# Antibody Fv variants against ribosomal protein bS18-alanine N-acetyltransferase

The target is [ribosomal protein bS18]-alanine N-acetyltransferase from unclassified Lachnospiraceae.

Target sequence: MSRTRKMTSEDLSQVVKLEKETFSQPWSEKGFEEALLREENCFIVIEDTEIYGYCGYYKVLDEAEVMNVCIRKDSRNRGLGRIMMEALIKEARDAKVSNMILEVRVSNASAIHLYEKLGFVSLGIRKDFYEMPREDAVIMQYLL

Starting Fv, numbered sequentially along each chain: VH: EVQLVESGGGLVQPGGSLRLSCAASGFTSLYPAYHWVRQAPGKGLEWVGWILDNLNIIDYADSVKGRFTISADTSKNTAYLQMNSLRAEDTAVYYCARPQIGLDYWGQGTLVTVSS VL: DIQMTQSPSSLSASVGDRVTITCRASQDVSSLLAWYQQKPGKAPKLLIYSASSLQSGVPSRFSGSGSGTDFTLTISSLQPEDFATYYCQQGLNSPLTFGQGTKVEIK

Predicted complex (target, then binder):
Amino acid sequence: MSRTRKMTSEDLSQVVKLEKETFSQPWSEKGFEEALLREENCFIVIEDTEIYGYCGYYKVLDEAEVMNVCIRKDSRNRGLGRIMMEALIKEARDAKVSNMILEVRVSNASAIHLYEKLGFVSLGIRKDFYEMPREDAVIMQYLL
Amino acid sequence: EVQLVESGGGLVQPGGSLRLSCAASGFTSLYPAYHWVRQAPGKGLEWVGWILDNLNIIDYADSVKGRFTISADTSKNTAYLQMNSLRAEDTAVYYCARPQIGLDYWGQGTLVTVSS
Amino acid sequence: DIQMTQSPSSLSASVGDRVTITCRASQDVSSLLAWYQQKPGKAPKLLIYSASSLQSGVPSRFSGSGSGTDFTLTISSLQPEDFATYYCQQGLNSPLTFGQGTKVEIK
Repeated sequence: MSRTRKMTSEDLSQVVKLEKETFSQPWSEKGFEEALLREENCFIVIEDTEIYGYCGYYKVLDEAEVMNVCIRKDSRNRGLGRIMMEALIKEARDAKVSNMILEVRVSNASAIHLYEKLGFVSLGIRKDFYEMPREDAVIMQYLL
Repeated sequence: EVQLVESGGGLVQPGGSLRLSCAASGFTSLYPAYHWVRQAPGKGLEWVGWILDNLNIIDYADSVKGRFTISADTSKNTAYLQMNSLRAEDTAVYYCARPQIGLDYWGQGTLVTVSS
Repeated sequence: DIQMTQSPSSLSASVGDRVTITCRASQDVSSLLAWYQQKPGKAPKLLIYSASSLQSGVPSRFSGSGSGTDFTLTISSLQPEDFATYYCQQGLNSPLTFGQGTKVEIK
């Protein structure tokens, strides 16, 4: 039975491995360690017997930037992304965040559909935001 | 309620300049996005560009790049379209709108006529 | 740029008819497609977003379908107030692009 919980430093070996497998410009273990030390940031994992995914936000004042949304390749299409993002939104609401912003590759149709179903609204296209391959991003916002 | 009101259109000679305004009211977003879309007489819709000022994101259609500048003043809830080096083919009704996929709010439009 | 081609460019129909308008993208736009209605002298009005999601306040006789490159707007029972020009618009890539429009005339 999959569940969400706050990420801890003990999770980082699994998280960094997933990060490197998923993103062209992955965060380092030190990057995650530093992010976890800041009380305003929120990072969560979704797990059963092992970590299947993670996500988080960096909070400045009352706004959050969503980052590092990842579900392990062999665990996708099981509704885990929705459960994880709902938990992150709940954490943001409890922390009095007023809006959440994210970027997503325009080719990532499944993620865009998930975010729309959660209530994110596309604001526009940021040209050539991603590298390897070069790709535009959809900028999306959720108002709490 | 959300409202968008364009102003600043008019008659101008080729090579001239105009500045359009889009006054927004009723927004609750901290990061208002503004899109400009134009429609030449009897023609279809053409996207001109957009701004999300709080994140320093601005982009333009190739047809206007280098001649038009989009800006915003968050304290006045207003976006601007500065149009320079105007050409006859820039003659159109100019709309402001939000957001990008499914533009759900549009202003009434302001007419720009570029003619000798 | 992604080119959007609508068909037909115009049509005439009677009140109560089922009307179908198609939109073809020059490349895959996923489901990032919107449909607008525009009446003479007025701003466009959003009908459908994300290919098939009905905008709030839009009558249920309007529906959208499709993904990838081929999309359809359907009016199940045409009403007198549906006389307008209809546009599709892709939102996947900058620049955003619109179809050339489909004019629907009531007989």

All structures and effects described here are predictions from a structural model and have not been measured.

## The Glu63 and Ala109 contacts

The first variant combines heavy-chain Y31G and L55Y with light-chain S30L. Predicted binding is enhanced, and it becomes the running best. Heavy-chain Tyr31 originally hydrogen-bonds to target Glu63 and packs against Glu63 and Ile101. Gly31 gives this up, but Tyr55 in CDR-H2 takes over the same contacts, which Leu55 did not make. Light-chain Leu30 adds nonpolar contact with target Ala109. Either the relocated tyrosine or the new leucine could account for the gain.

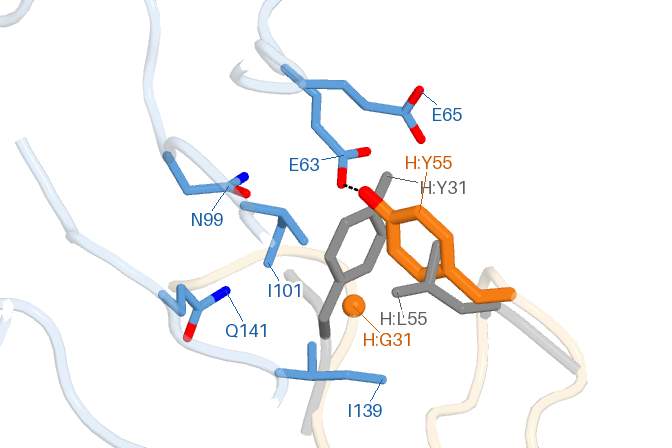
Heavy-chain Y31G and L55Y near target Glu63, Ile101 and Gln141, with old side chains gray, new ones orange and target residues blue. Dashes in these pictures mark polar contacts in a single prediction; a bond that most other predictions lack is treated as absent in the text.

## The central strand and its flanks

Binding after heavy-chain H35N and I101Q with light-chain L92K is predicted to be reduced, so the running best stands. Heavy-chain His35 hydrogen-bonds to the backbone of target Leu123, a bond the shorter Asn35 does not make. Heavy-chain Gln101 and light-chain Lys92 still touch target Val121 and Val106, respectively, but bring polar groups to nonpolar partners. Any of these changes may contribute.

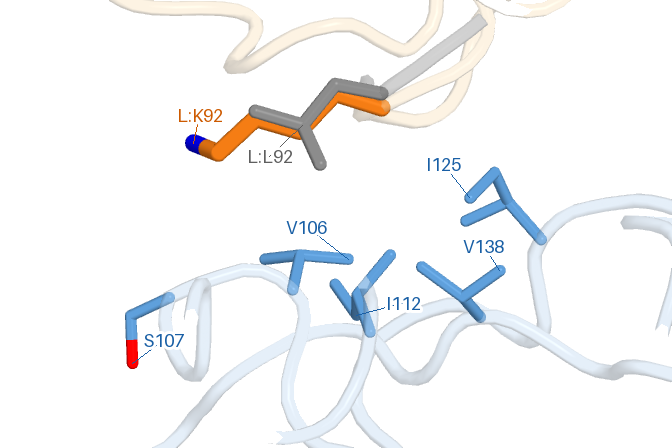
Light-chain L92K near target Val106, Ile112 and Ile125.

Adding light-chain S50R and L92V should make binding weaker, and neither is kept. Arg50 replaces a hydrogen bond to target Glu116 with a salt bridge, and Val92 still meets target Val106. Hydrogen bonds also appear to target Lys127 and Asp136. However, light-chain Leu30 and Leu32 lose their packing on target Ala109 and Ile112, and heavy-chain Asp59 loses its packing on Lys127. The polar gains apparently fail to compensate.

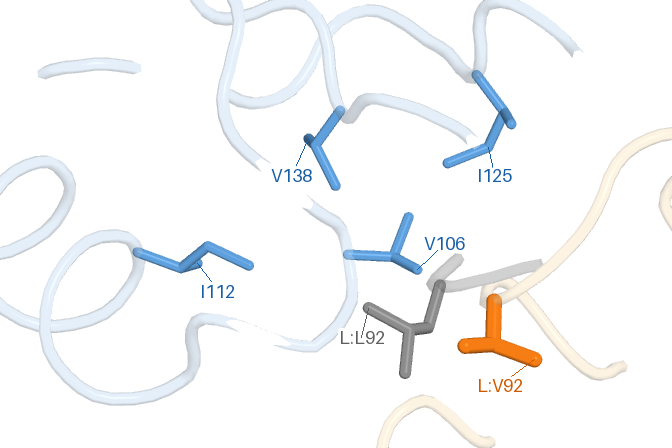
Light-chain L92V near target Val106, Ile112 and Val138.

The next variant carries heavy-chain G31E, L52I and Y55D with light-chain S50W. It greatly hurts predicted binding and is discarded. No reliable bound arrangement emerges, so new contacts cannot be read. Y55D removes the ring that lay against target Glu63 and Ile101, and both new carboxylates could be repelled by Glu63. The bulky light-chain Trp50 may also be hard to accommodate.

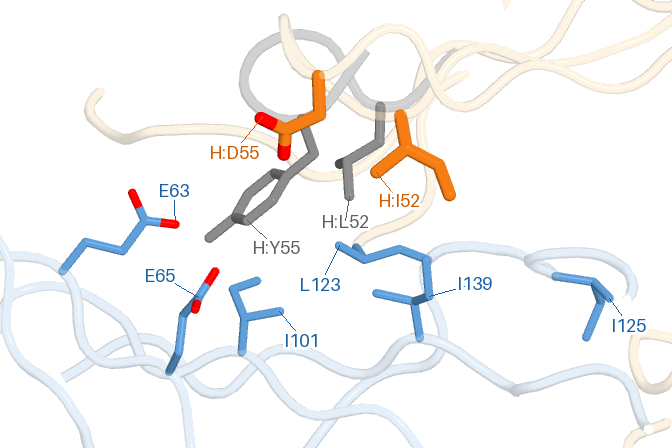
Heavy-chain Y55D and L52I, overlaid on the earlier pose, near target Glu63, Ile101 and Ile139.

Here heavy-chain L30F is examined with light-chain S50G and L92M. Modelled binding is diminished, leaving the running best unchanged. Heavy-chain Phe30 finds no stable partner, and light-chain Gly50 lacks the hydroxyl that bonded to target Glu116. Light-chain Met92 retains contact with target Val106, but packing on target Ile112 and Lys127 is lost elsewhere.

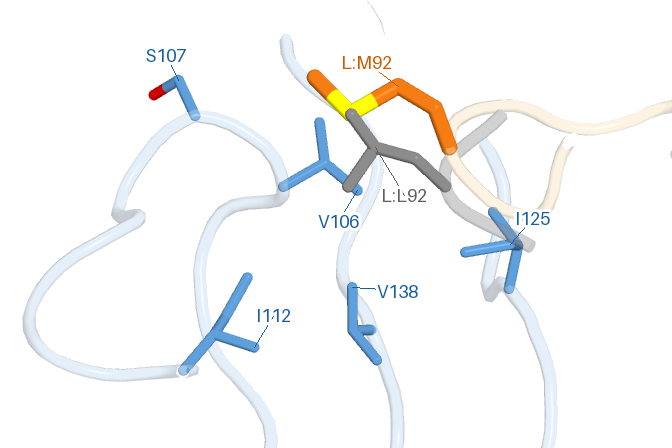
Light-chain L92M near target Val106, Ile112 and Ile125.

With heavy-chain W50L and light-chain S94R, predicted binding is sharply reduced, and the pair is dropped. The model cannot place this Fv with confidence. In the running best, heavy-chain Trp50 spans target Leu123, Gly124, Ile125 and Ile139 and hydrogen-bonds to the Ile125 backbone. Leucine offers neither that broad surface nor a side-chain donor. Light-chain Arg94 would also bring positive charge near target Lys127, so the cause may be shared.

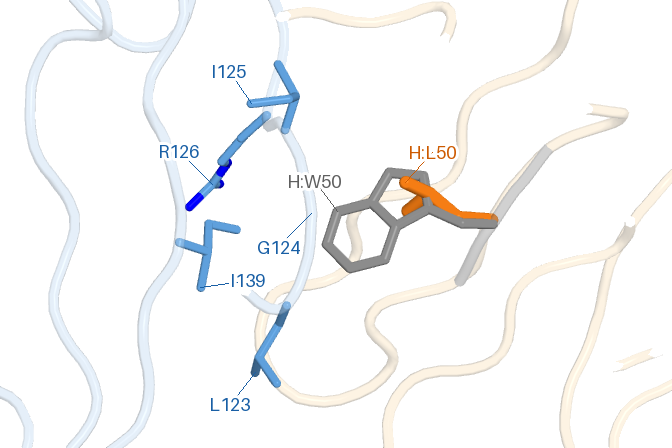
Heavy-chain W50L, overlaid on the earlier pose, near target Leu123, Gly124, Ile125 and Ile139.

Introducing heavy-chain S29I and light-chain L92F should weaken binding, so the running best is retained. Ile29 gains packing on target Leu143, Phe92 remains against target Val106, and light-chain Asn93 gains a hydrogen bond to target Asp136. These contacts do not explain the decline.

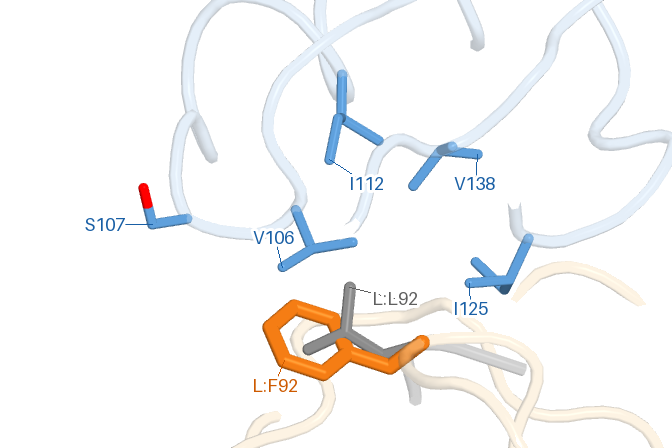
Light-chain L92F near target Val106, Ile112 and Val138.

Light-chain S50D and G91A come next. They leave predicted binding about the same and are not carried forward. Asp50 trades the hydrogen bond to target Glu116 for packing that brings two negative charges together, yet no net penalty appears. Ala91, like glycine, only grazes target Ser122 and Ile125.

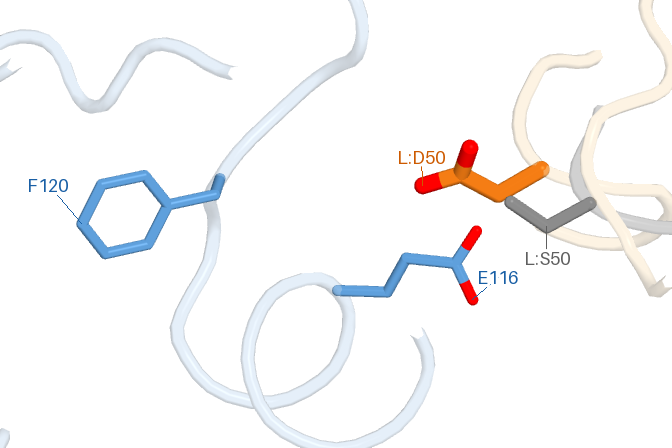
Light-chain S50D near target Glu116 and Phe120.

## The CDR3 loops and nearby positions

Here heavy-chain P99V is paired with light-chain G91F. Computed binding is enhanced, making this the running best. Heavy-chain Val99 packs on target Leu123 as proline did. Light-chain Phe91 now rests against target Ser122, plausibly filling space that glycine and alanine leave open. Light-chain Leu30 also gains contact with target Ile112, and Leu32 with Glu116 and Val138. The light chain seems to seat more closely, although either mutation could be responsible.

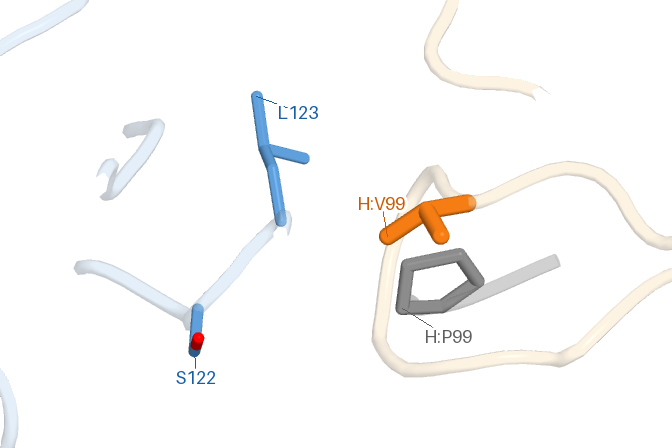
Heavy-chain P99V near target Ser122 and Leu123.

Binding after heavy-chain N54S, Q100E and I101K with light-chain Q55Y is predicted to improve, and this variant becomes the running best. Heavy-chain Glu100 packs on target Leu143, which glutamine only brushed. Heavy-chain Ser54 and Lys101 make marginal contact, and light-chain Tyr55 makes no steady contact. Elsewhere, light-chain Phe91 gains a backbone hydrogen bond to target Ser122 and heavy-chain Ile57 packs on Ile139, while one contact each with Leu123 and Val138 lapses. No new salt bridge appears, so the benefit may reflect a subtle change in fit.

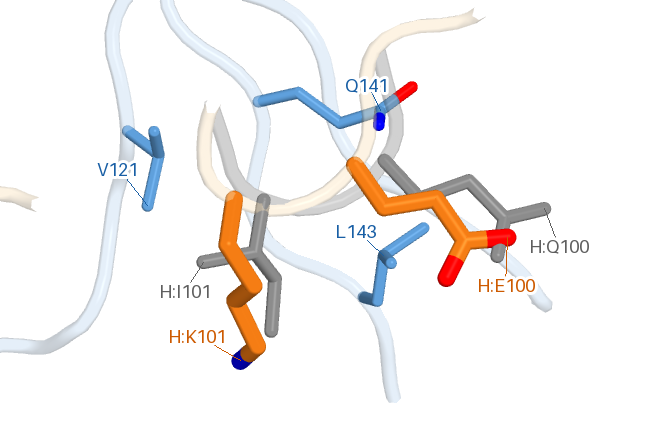
Heavy-chain Q100E and I101K near target Val121, Gln141 and Leu143.

Adding heavy-chain W50K and D59A with light-chain S31K and F91N should make binding far weaker, and the variant is rejected. It yields no dependable complex. The mutations remove both the tryptophan covering target Leu123 to Ile125 and the phenyl ring against Ser122. They also take an acidic neighbor away from target Lys127. The individual costs cannot be separated.

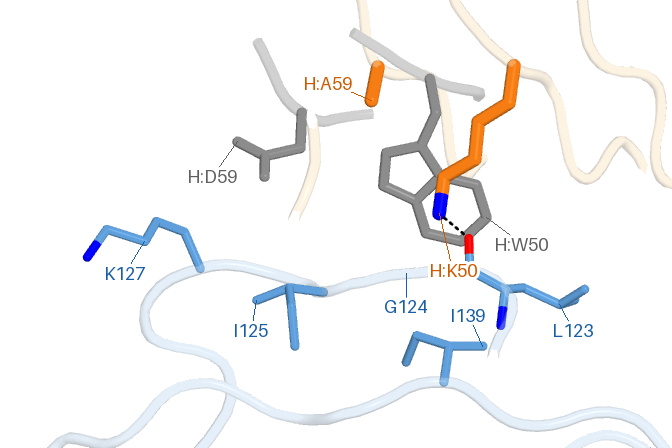
Heavy-chain W50K and D59A near target Leu123, Ile125 and Lys127.

Another variant joins heavy-chain W50A, V99F and E100R with light-chain S94I. It severely hurts predicted binding and is set aside. Again the bound position is uncertain. Alanine would leave the tryptophan's site largely empty, while heavy-chain Phe99 and light-chain Ile94 might crowd target Leu123 and Ile125. Every replacement of heavy-chain Trp50 accompanies a large decline, which suggests a central role, though none is tested alone.

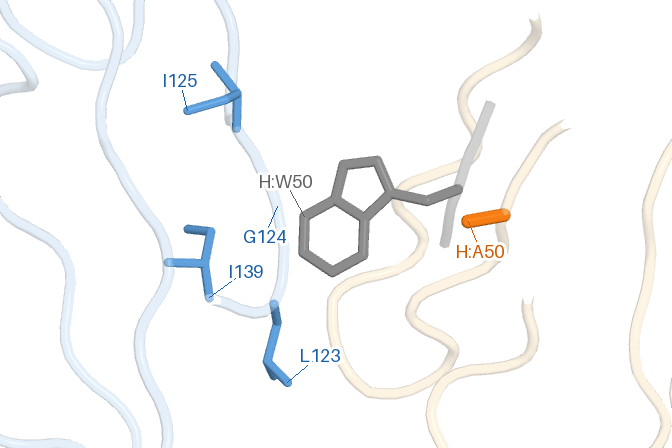
Heavy-chain W50A near target Leu123, Gly124, Ile125 and Ile139.

## The interface rim

Here heavy-chain S29I, D53P and N56D are examined. Predicted binding is essentially unaffected, and the running best stays. Ile29 only skims target Leu143, and positions 53 and 56 have no stable target contact before or after. This hints that light-chain L92F drove the earlier decline involving S29I, although the backgrounds differ.

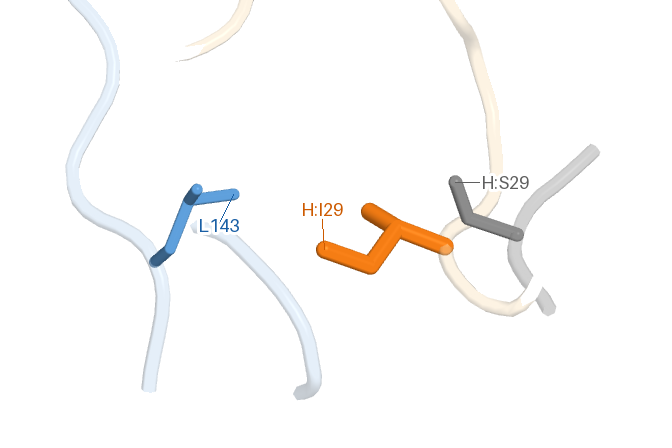
Heavy-chain S29I near target Leu143.

Binding after light-chain S31N, N93T and S94G is expected to be reduced, so these are not adopted. Asn31 and Thr93 gain hydrogen bonds to target Glu116 and Asp136, respectively, but Gly94 loses the serine's packing on target Ile125. The heavy chain gains contacts with target Leu123 and Ile125 while losing those with Lys127 and Leu143. Exposed hydrogen bonds compete with water and may be worth less than the packing surrendered.

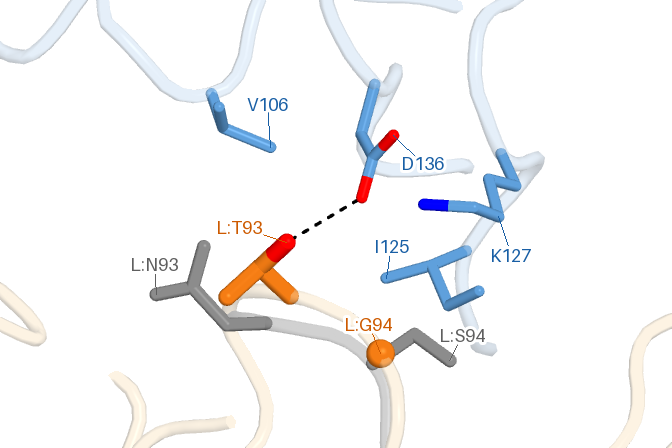
Light-chain N93T and S94G near target Ile125, Lys127 and Asp136.

## The resulting interface

The best design overall carries heavy-chain Y31G, N54S, L55Y, P99V, Q100E and I101K with light-chain S30L, Q55Y and G91F. Its interface is modelled with confidence, and its predicted binding is far better than that of the starting Fv.

Final sequence: VH: EVQLVESGGGLVQPGGSLRLSCAASGFTSLGPAYHWVRQAPGKGLEWVGWILDSYNIIDYADSVKGRFTISADTSKNTAYLQMNSLRAEDTAVYYCARVEKGLDYWGQGTLVTVSS VL: DIQMTQSPSSLSASVGDRVTITCRASQDVLSLLAWYQQKPGKAPKLLIYSASSLYSGVPSRFSGSGSGTDFTLTISSLQPEDFATYYCQQFLNSPLTFGQGTKVEIK

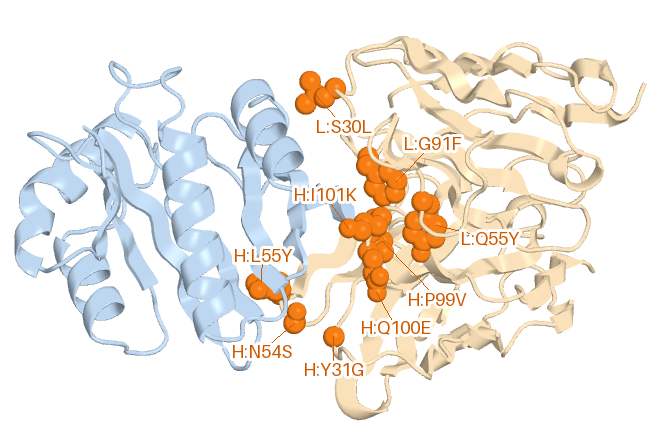
The final complex, with the target pale blue, the binder pale orange and side chains that differ from the start as orange spheres.

The predictions favor close packing and backbone hydrogen bonds along target Ser122 to Ile125. This strand is served by the broad ring of heavy-chain Trp50, the hydrogen bond from heavy-chain His35, a compact nonpolar residue at heavy-chain 99 and an aromatic one at light-chain 91.

Around this core, they favor heavy-chain Tyr55 against target Glu65 and Ile101, heavy-chain Ile57 against Arg126 and Ile139, and heavy-chain Asp59 and Glu100 against Lys127 and Leu143, respectively. On the light chain, leucines at 30 and 32 cover the target helix bearing Ala109 and Ile112. Light-chain Leu92 and Ser94 appear best retained, since every variant altering them fares worse, always alongside other mutations.

The predictions argue against replacing heavy-chain Trp50, adding heavy-chain acids near target Glu63, or giving up packing for polar bonds to target Glu116 and Asp136.